# Side-chain changes in a nanobody designed against an ANTAR domain protein

The target was an ANTAR domain-containing protein from Actinomycetospora.

Target sequence: MTMNDDDRPFDPRVHQAEGMLTARYGVPITEAAVMLRAWAARGDVTVPEMAAQVVGTLVVRRGNGHGGR

Starting nanobody (VHH), numbered sequentially: EVQLLESGGGLVQAGDSLRLSCAASGRTSDLFSMGWFRQAPGKEREFVAAILVELNITYYADSVKGRFTISRDNAKNTVYLQMNSLKPEDTAIYYCAAISRITSDGGTYPSDYNYWGQGTQVTVSS

Predicted complex (target, then binder):
Amino acid sequence: MTMNDDDRPFDPRVHQAEGMLTARYGVPITEAAVMLRAWAARGDVTVPEMAAQVVGTLVVRRGNGHGGR
Amino acid sequence: EVQLLESGGGLVQAGDSLRLSCAASGRTSDLFSMGWFRQAPGKEREFVAAILVELNITYYADSVKGRFTISRDNAKNTVYLQMNSLKPEDTAIYYCAAISRITSDGGTYPSDYNYWGQGTQVTVSS
């Protein structure tokens, strides 16, 4: 595992969510990590719980090609 | 820009339910968050609930958790606030609001919101 401790690397959905936010919204990965944590805190859920919501929602939307081309 | 139109307010009895709707029109593809605020006479406008529309992530004020549910109909660009077990202290003007830019917060302060509806009155009699 080569991830730094800012991203809680032991939960793969956290990294997946951060990457999906970067691709969908065009923000750097470090800013996606900050956003994910802020949303989790505001929503009174854990960071992994928030990551699961992001992954589930953005997979369904099929973000075809924005940021990935 | 984005226009917001609330509907569904009215006079109800304590314990009743009421459903508010907020229809968004205009450049709605840019919306990041939609939410509800309320303002009772002589009080500051307070956060009720919000949804990060694309992400379908919801937030609630502690005073309404378990009683109110925010949801969205993507096909209609409409957000709903289902209000159950209403109490006289829920009496207020309810405002729909929206944010059009991704932000690091989910938008629980009125100053976070770019667009506002005109408000719909909810009155809960005891």
């Amino acid at each position: 595992m080569t991830m730094n401790d800012d991203d809680r690397p032991f939960d793969p959905r956290v990294h997946q969510a951060e990457g999906m936010l970067t691709a969908r919204y065009g923000v750097p990965i470090t800013e996606a990590a900050v956003m994910l944590r802020a949303w989790a805190a505001r929503g009174d859920v854990t960071v992994p719980e928030m990551a699961a919501q992001v992954v589930g929602t953005l997979v369904v939307r099929r973000g075809n090609g924005h940021g990935g081309r | 820009e984005v226009q917001l139109l609330e509907s569904g307010g009215g006079l109800v009895q304590a314990g009743d339910s009421l459903r508010l709707s907020c229809a968004a029109s205009g450049r709605t593809s840019d919306l990041f968050s939609m939410g509800w605020f309320r303002q009772a006479p002589g009080k500051e406008r307070e956060f009720v609930a919000a949804i990060l529309v694309e992400l379908n992530i919801t937030y609630y004020a502690d005073s309404v958790k378990g009683r109110f549910t925010i949801s969205r109909d993507n096909a209609k660009n409409t957000v709903y606030l289902q209000m159950n077990s209403l109490k006289p202290e829920d009496t207020a003007i309810y405002y729909c609001a929206a944010i059009s830019r991704i932000t690091s917060d989910g938008g629980t302060y009125p100053s976070d919101y770019n667009y506002w509806g005109q408000g719909t009155q909810v009155t809960v009699s005891s």

All structures and binding effects described here were computed, not measured.

## Round 1: E54→W

Binder E54, in CDR2, formed salt bridges with target R24 and R61 and a hydrogen bond to Y25. E54→W probably made no difference to binding, and the starting design remained the incumbent. The tryptophan lay against target W39 and L58, while binder L55 and N56 lost contacts. New nonpolar burial may have offset the lost interactions.

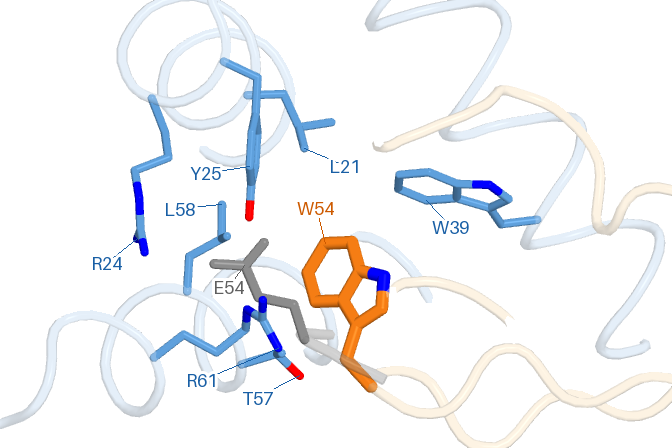
E54→W near target R24, W39, L58 and R61, with the old side chain gray, the new one orange and target residues blue. Dashes in these pictures mark polar contacts in a single prediction; a bond that most other predictions lack is treated as absent in the text.

## Round 2: D105→G

Binder D105, in CDR3, formed a salt bridge with target R42. Compared with the incumbent, D105→G produced equivalent predicted binding and was not kept. The glycine backbone hydrogen-bonded to R42, and binder N56 lost its bond to target Q53. The charge pair appeared dispensable.

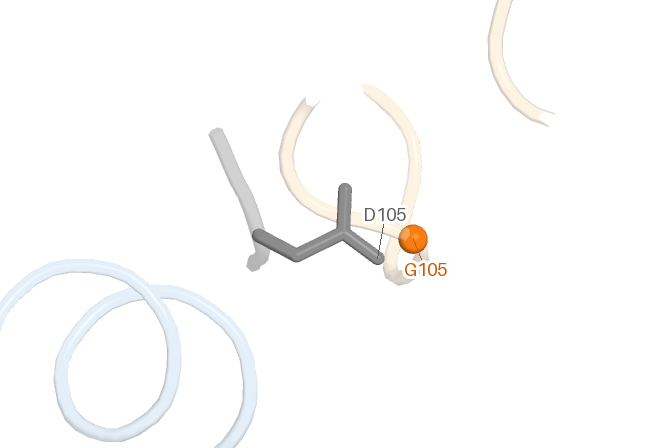
D105→G, with the old binder laid onto the new pose and no target residue near enough to draw.

## Round 3: T108→I

Binder T108, in CDR3, rested against target R42 and hydrogen-bonded to it. The T108→I variant was a stronger predicted binder and became the incumbent. Isoleucine retained the contact without the hydrogen bond, although binder I57 lost touch with target Q53. A larger nonpolar group may better cover the arginine's aliphatic stem.

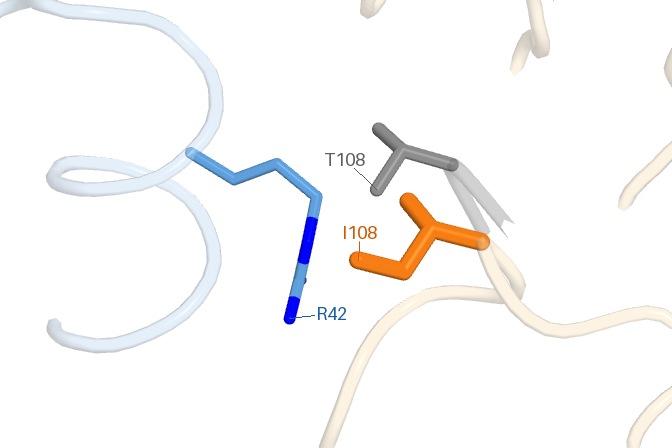
T108→I beside target R42.

## Round 4: E54→N

In the new incumbent, binder E54 retained its polar links to target R24, Y25 and R61 and also touched L58. Probably, E54→N left the binder holding the target less tightly, so it was dropped. No reliable pose emerged. Short, neutral asparagine presumably offered neither glutamate's salt bridges nor tryptophan's compensating surface.

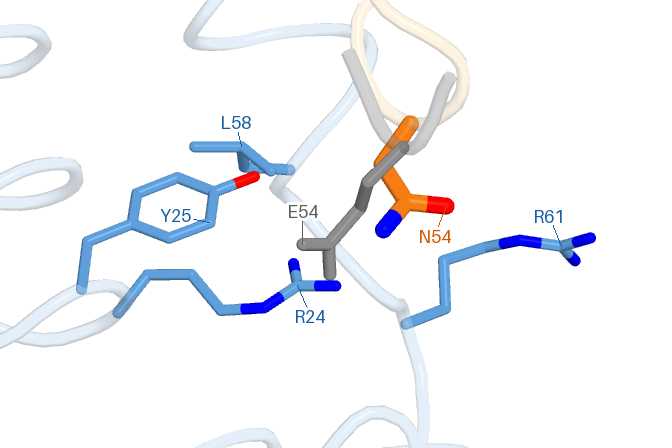
E54→N near target R24, Y25, L58 and R61.

## Round 5: I57→M

Binder I57, in CDR2, lay against target W39 and M50. I57→M probably impaired binding and was set aside. The complex could not be modelled with confidence, leaving the cause uncertain, though flexible methionine may fit less snugly than branched isoleucine.

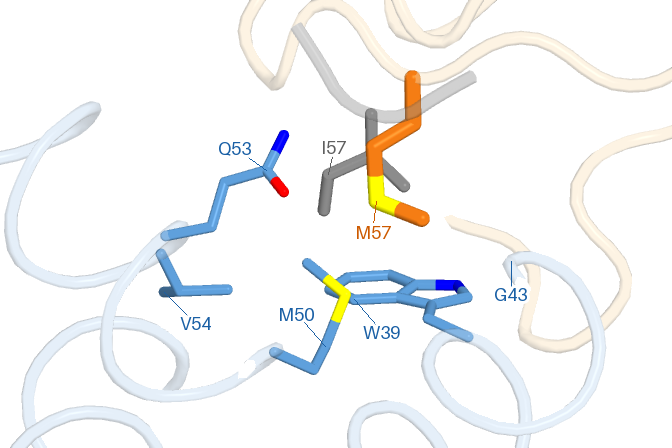
I57→M near target W39, M50 and Q53.

## Round 6: E54→Y + D105→Q

Binder E54 paired with target R24 and R61, while the D105 backbone hydrogen-bonded to R42. Relative to the incumbent, E54→Y + D105→Q produced far looser predicted binding and was discarded. The pose was uncertain. Removing both acids opposite an arginine-rich surface may have been costly, although each had earlier been replaced singly, by other residues, without evident harm.

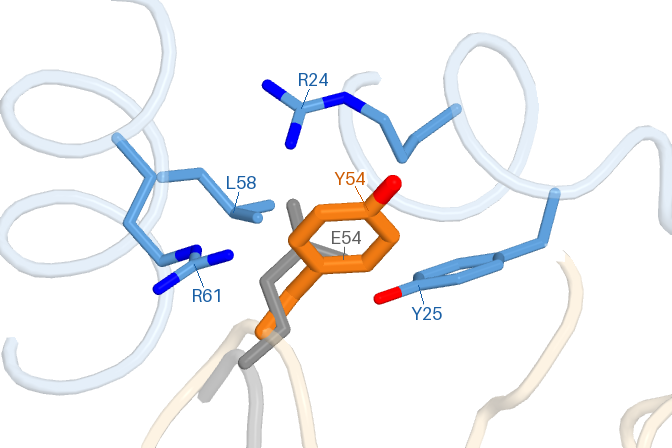
E54→Y near target R24, Y25, L58 and R61.

## Round 7: Y59→F

Binder Y59, in CDR2, contacted target W39 and R42. As a variant of the incumbent, Y59→F was predicted to be a stronger binder, and it was carried forward. Phenylalanine kept both contacts and added target G43. The tyrosine hydroxyl had made no hydrogen bond to the target, so removing it may have eased burial of the ring.

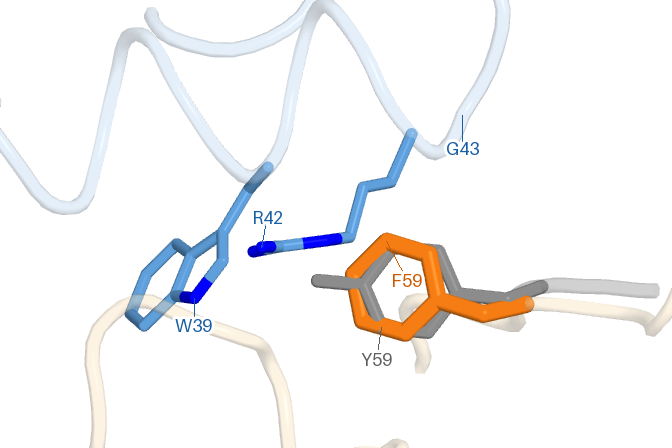
Y59→F beside target W39, R42 and G43.

## Round 8: L55→H + S104→R

Binder L55, in CDR2, leaned on target W39 and L58. Binder S104, in CDR3, touched M35 and made backbone hydrogen bonds to W39 and R42. Probably, L55→H + S104→R left the nanobody binding less tightly, and the incumbent stood.

Histidine hydrogen-bonded to target Y25 and arginine formed a salt bridge with target E31. However, binder E54 lost its bond to Y25, I102 left W39, and position 104 lost M35 and R42. The new polar contacts apparently did not repay these losses.

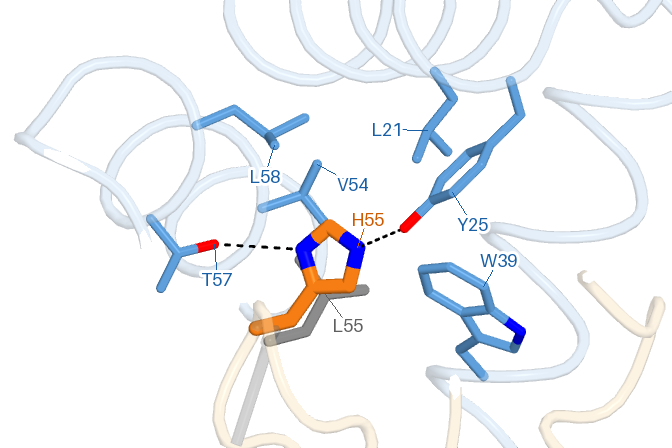
L55→H near target Y25, W39 and L58.

## Round 9: L52→F

Binder L52, in CDR2, touched only target W39. L52→F probably had no appreciable effect on binding, so leucine stayed. Phenylalanine met the same residue, and binder E54 regained a salt bridge with target R61 that the incumbent's model lacked. Either hydrophobic side chain seemed adequate.

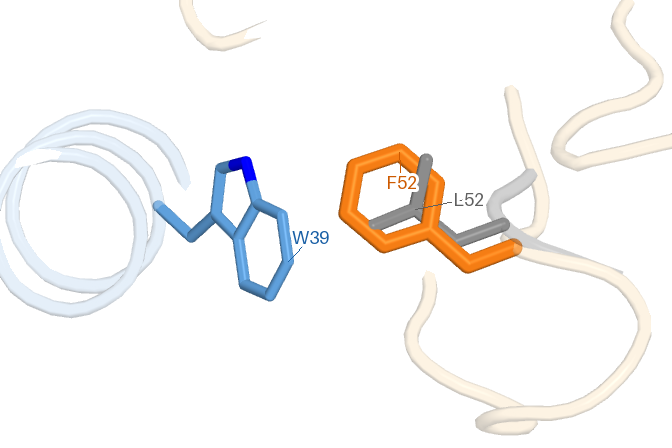
L52→F beside target W39.

## Round 10: F32→W

Binder F32, in CDR1, sat against target Y25 and W39. Compared with the incumbent, F32→W gave equivalent predicted binding and was not adopted. The larger ring also reached target M35, and binder E54 settled against Y25, while I102 exchanged W39 for V27. These gains and losses may have cancelled.

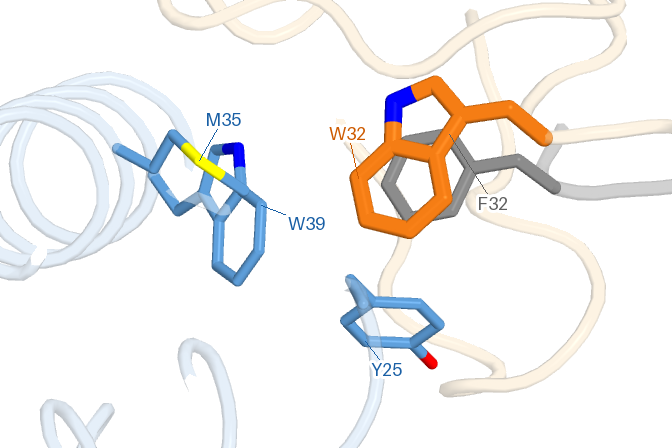
F32→W near target Y25, M35 and W39.

## Round 11: F32→Y

Binder F32 again started in contact with target Y25 and W39. The F32→Y variant was a weaker predicted binder and was rejected. Tyrosine hydrogen-bonded to W39 but lost Y25, and binder I102 lost W39. Since phenylalanine and tryptophan both spanned the two target rings, that packing probably mattered more than the hydrogen bond.

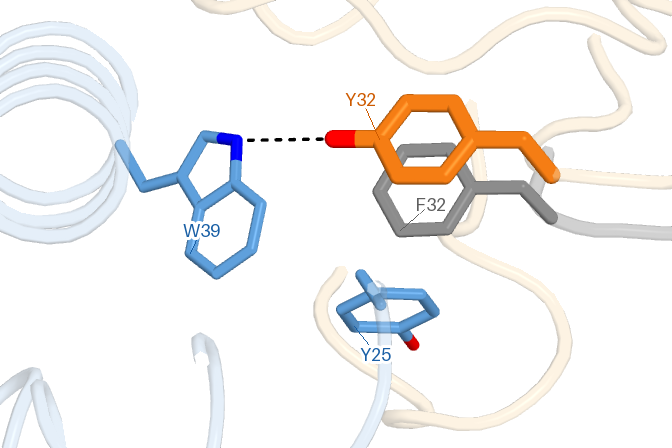
F32→Y beside target Y25 and W39.

## Round 12: I57→Y

Binder I57 now touched target M50 and Q53. Probably, I57→Y loosened the binder's hold, and isoleucine was retained. Tyrosine kept those contacts, reached target W39 and G43, and hydrogen-bonded to the W39 backbone. The added contacts did not explain the outcome, although this result and that for methionine suggested a preference for a compact, branched residue.

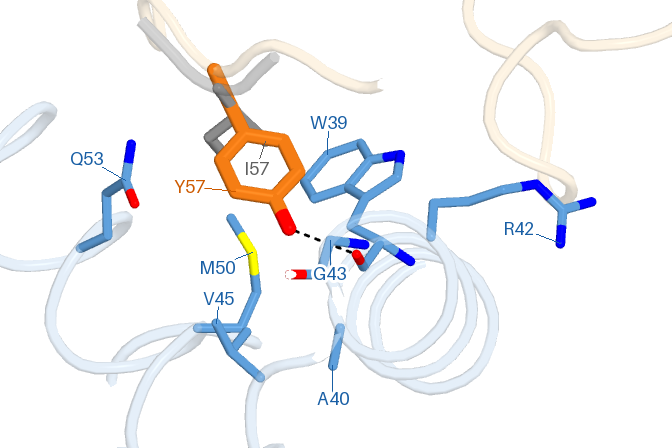
I57→Y near target W39, G43, M50 and Q53.

## Round 13: L55→I + I102→V

Binder L55 contacted target W39 and L58, and I102, in CDR3, contacted Y25, M35 and W39. L55→I + I102→V probably weakened binding and was dropped. Isoleucine preserved leucine's contacts and also touched target T57, whereas the shorter valine missed W39. Branching near the backbone at 55 or reduced bulk at 102 could have been responsible.

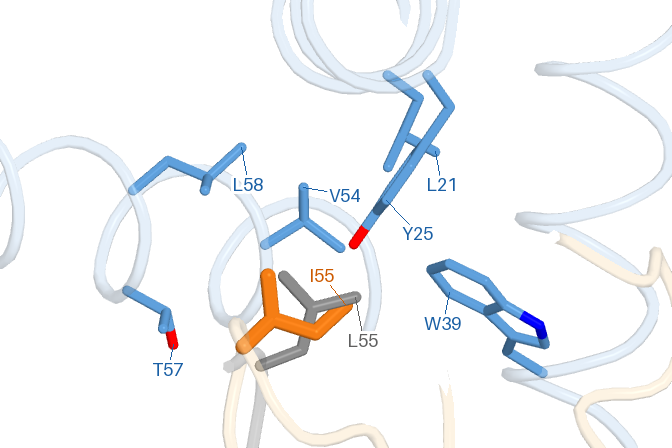
L55→I near target W39, T57 and L58.

## Round 14: L52→D + I108→T

Binder L52 and I108 rested on target W39 and R42, respectively. Against the incumbent, L52→D + I108→T produced much looser predicted binding, and neither change was kept. No dependable pose was obtained. The pair undid the change from round 3 and put a charge where leucine and phenylalanine had both served, so both changes plausibly contributed.

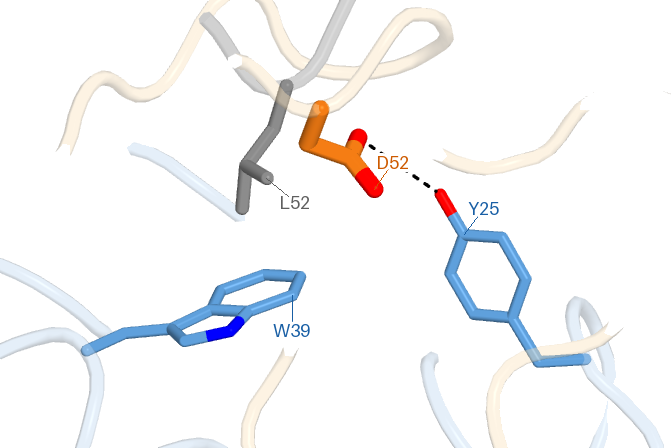
L52→D near target Y25 and W39.

## Round 15: I102→T + S104→N

Binder I102 touched target Y25, M35 and W39, while S104 touched M35 and bonded through its backbone to W39 and R42. The I102→T + S104→N variant was predicted to be about as effective a binder as the incumbent, which stayed. Threonine kept Y25 and M35, and asparagine lay against target V34 and M35 without the backbone bonds. The lost contacts were perhaps dispensable, or offset by the one with V34.

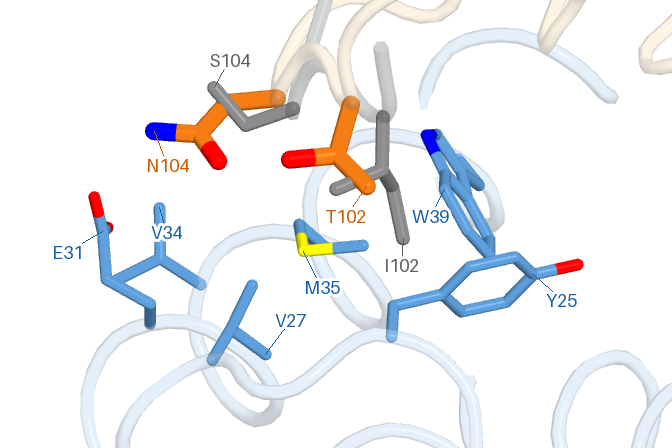
I102→T + S104→N near target Y25, V34, M35 and W39.

## Round 16: I99→T + S104→P

Binder I99, in CDR3, had no persistent target contact, whereas S104 engaged target M35, W39 and R42. Probably, I99→T + S104→P left the nanobody binding more tightly, and this variant became the incumbent.

Threonine likewise made no steady contact, proline kept only the backbone bond to W39, and binder I102 lost W39. Contacts therefore did not explain the gain. Proline may have stiffened CDR3 in a favorable shape, but neither change was tested alone.

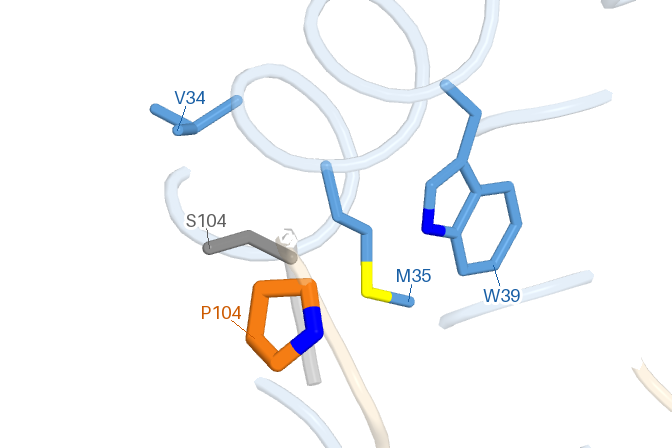
S104→P near target V34, M35 and W39.

## Round 17: L55→V + G106→R

Binder L55 touched target W39 and L58 and made backbone hydrogen bonds to Q53 and T57. Binder G106, in CDR3, only grazed W39. L55→V + G106→R probably impaired binding severely and was discarded.

Valine lost the Q53 bond, and arginine merely brushed target R42. Binder E54 lost its bond to Y25, and T103 and P104 lost theirs to W39. Replacing glycine may have distorted CDR3 and brought like charges together, while valine may have underfilled leucine's site.

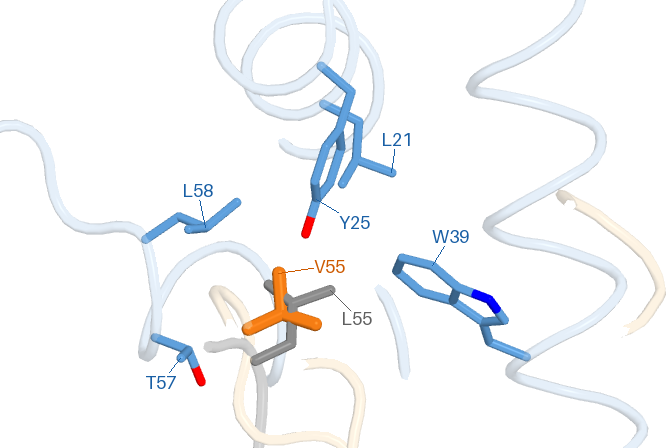
L55→V near target W39, T57 and L58.

## The best design and the target's preferences

The best design carried Y59→F + I99→T + S104→P + T108→I. It was predicted to bind far better than the starting nanobody, with a confidently modelled interface.

Final sequence: EVQLLESGGGLVQAGDSLRLSCAASGRTSDLFSMGWFRQAPGKEREFVAAILVELNITFYADSVKGRFTISRDNAKNTVYLQMNSLKPEDTAIYYCAATSRITPDGGIYPSDYNYWGQGTQVTVSS

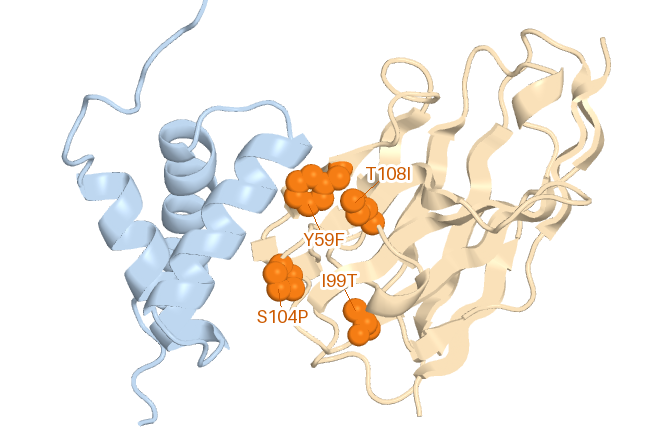
The final complex, with the target pale blue, the binder pale orange and side chains differing from the start as orange spheres.

The predictions favored a largely nonpolar surface around target W39, supplied by binder F32, L52, L55 and F59 and supported by backbone hydrogen bonds from T103 and P104. Binder position 32 accepted phenylalanine or tryptophan, and 52 leucine or phenylalanine. Isoleucine was preferred at 57, against target M50 and Q53, and at 108, against R42. Leucine appeared safest at 55, although its replacements were tested only in pairs. Binder I102 covered target Y25 and M35, and P104 was favored in combination with T99.

Among charged positions, binder E54 complemented target R24 and R61, though tryptophan served comparably in the starting design. Framework K65 paired with target D44, while framework R72 lay near the like-charged R61; neither was varied.

The predictions argued against tyrosine at binder positions 32, 57 and 59, methionine at 57 and asparagine at 54. On the weaker evidence of paired changes, they also disfavored aspartate at 52, tyrosine at 54 and arginine at 104 or 106. Overall, they favored well-fitting nonpolar side chains over additional hydrogen bonds.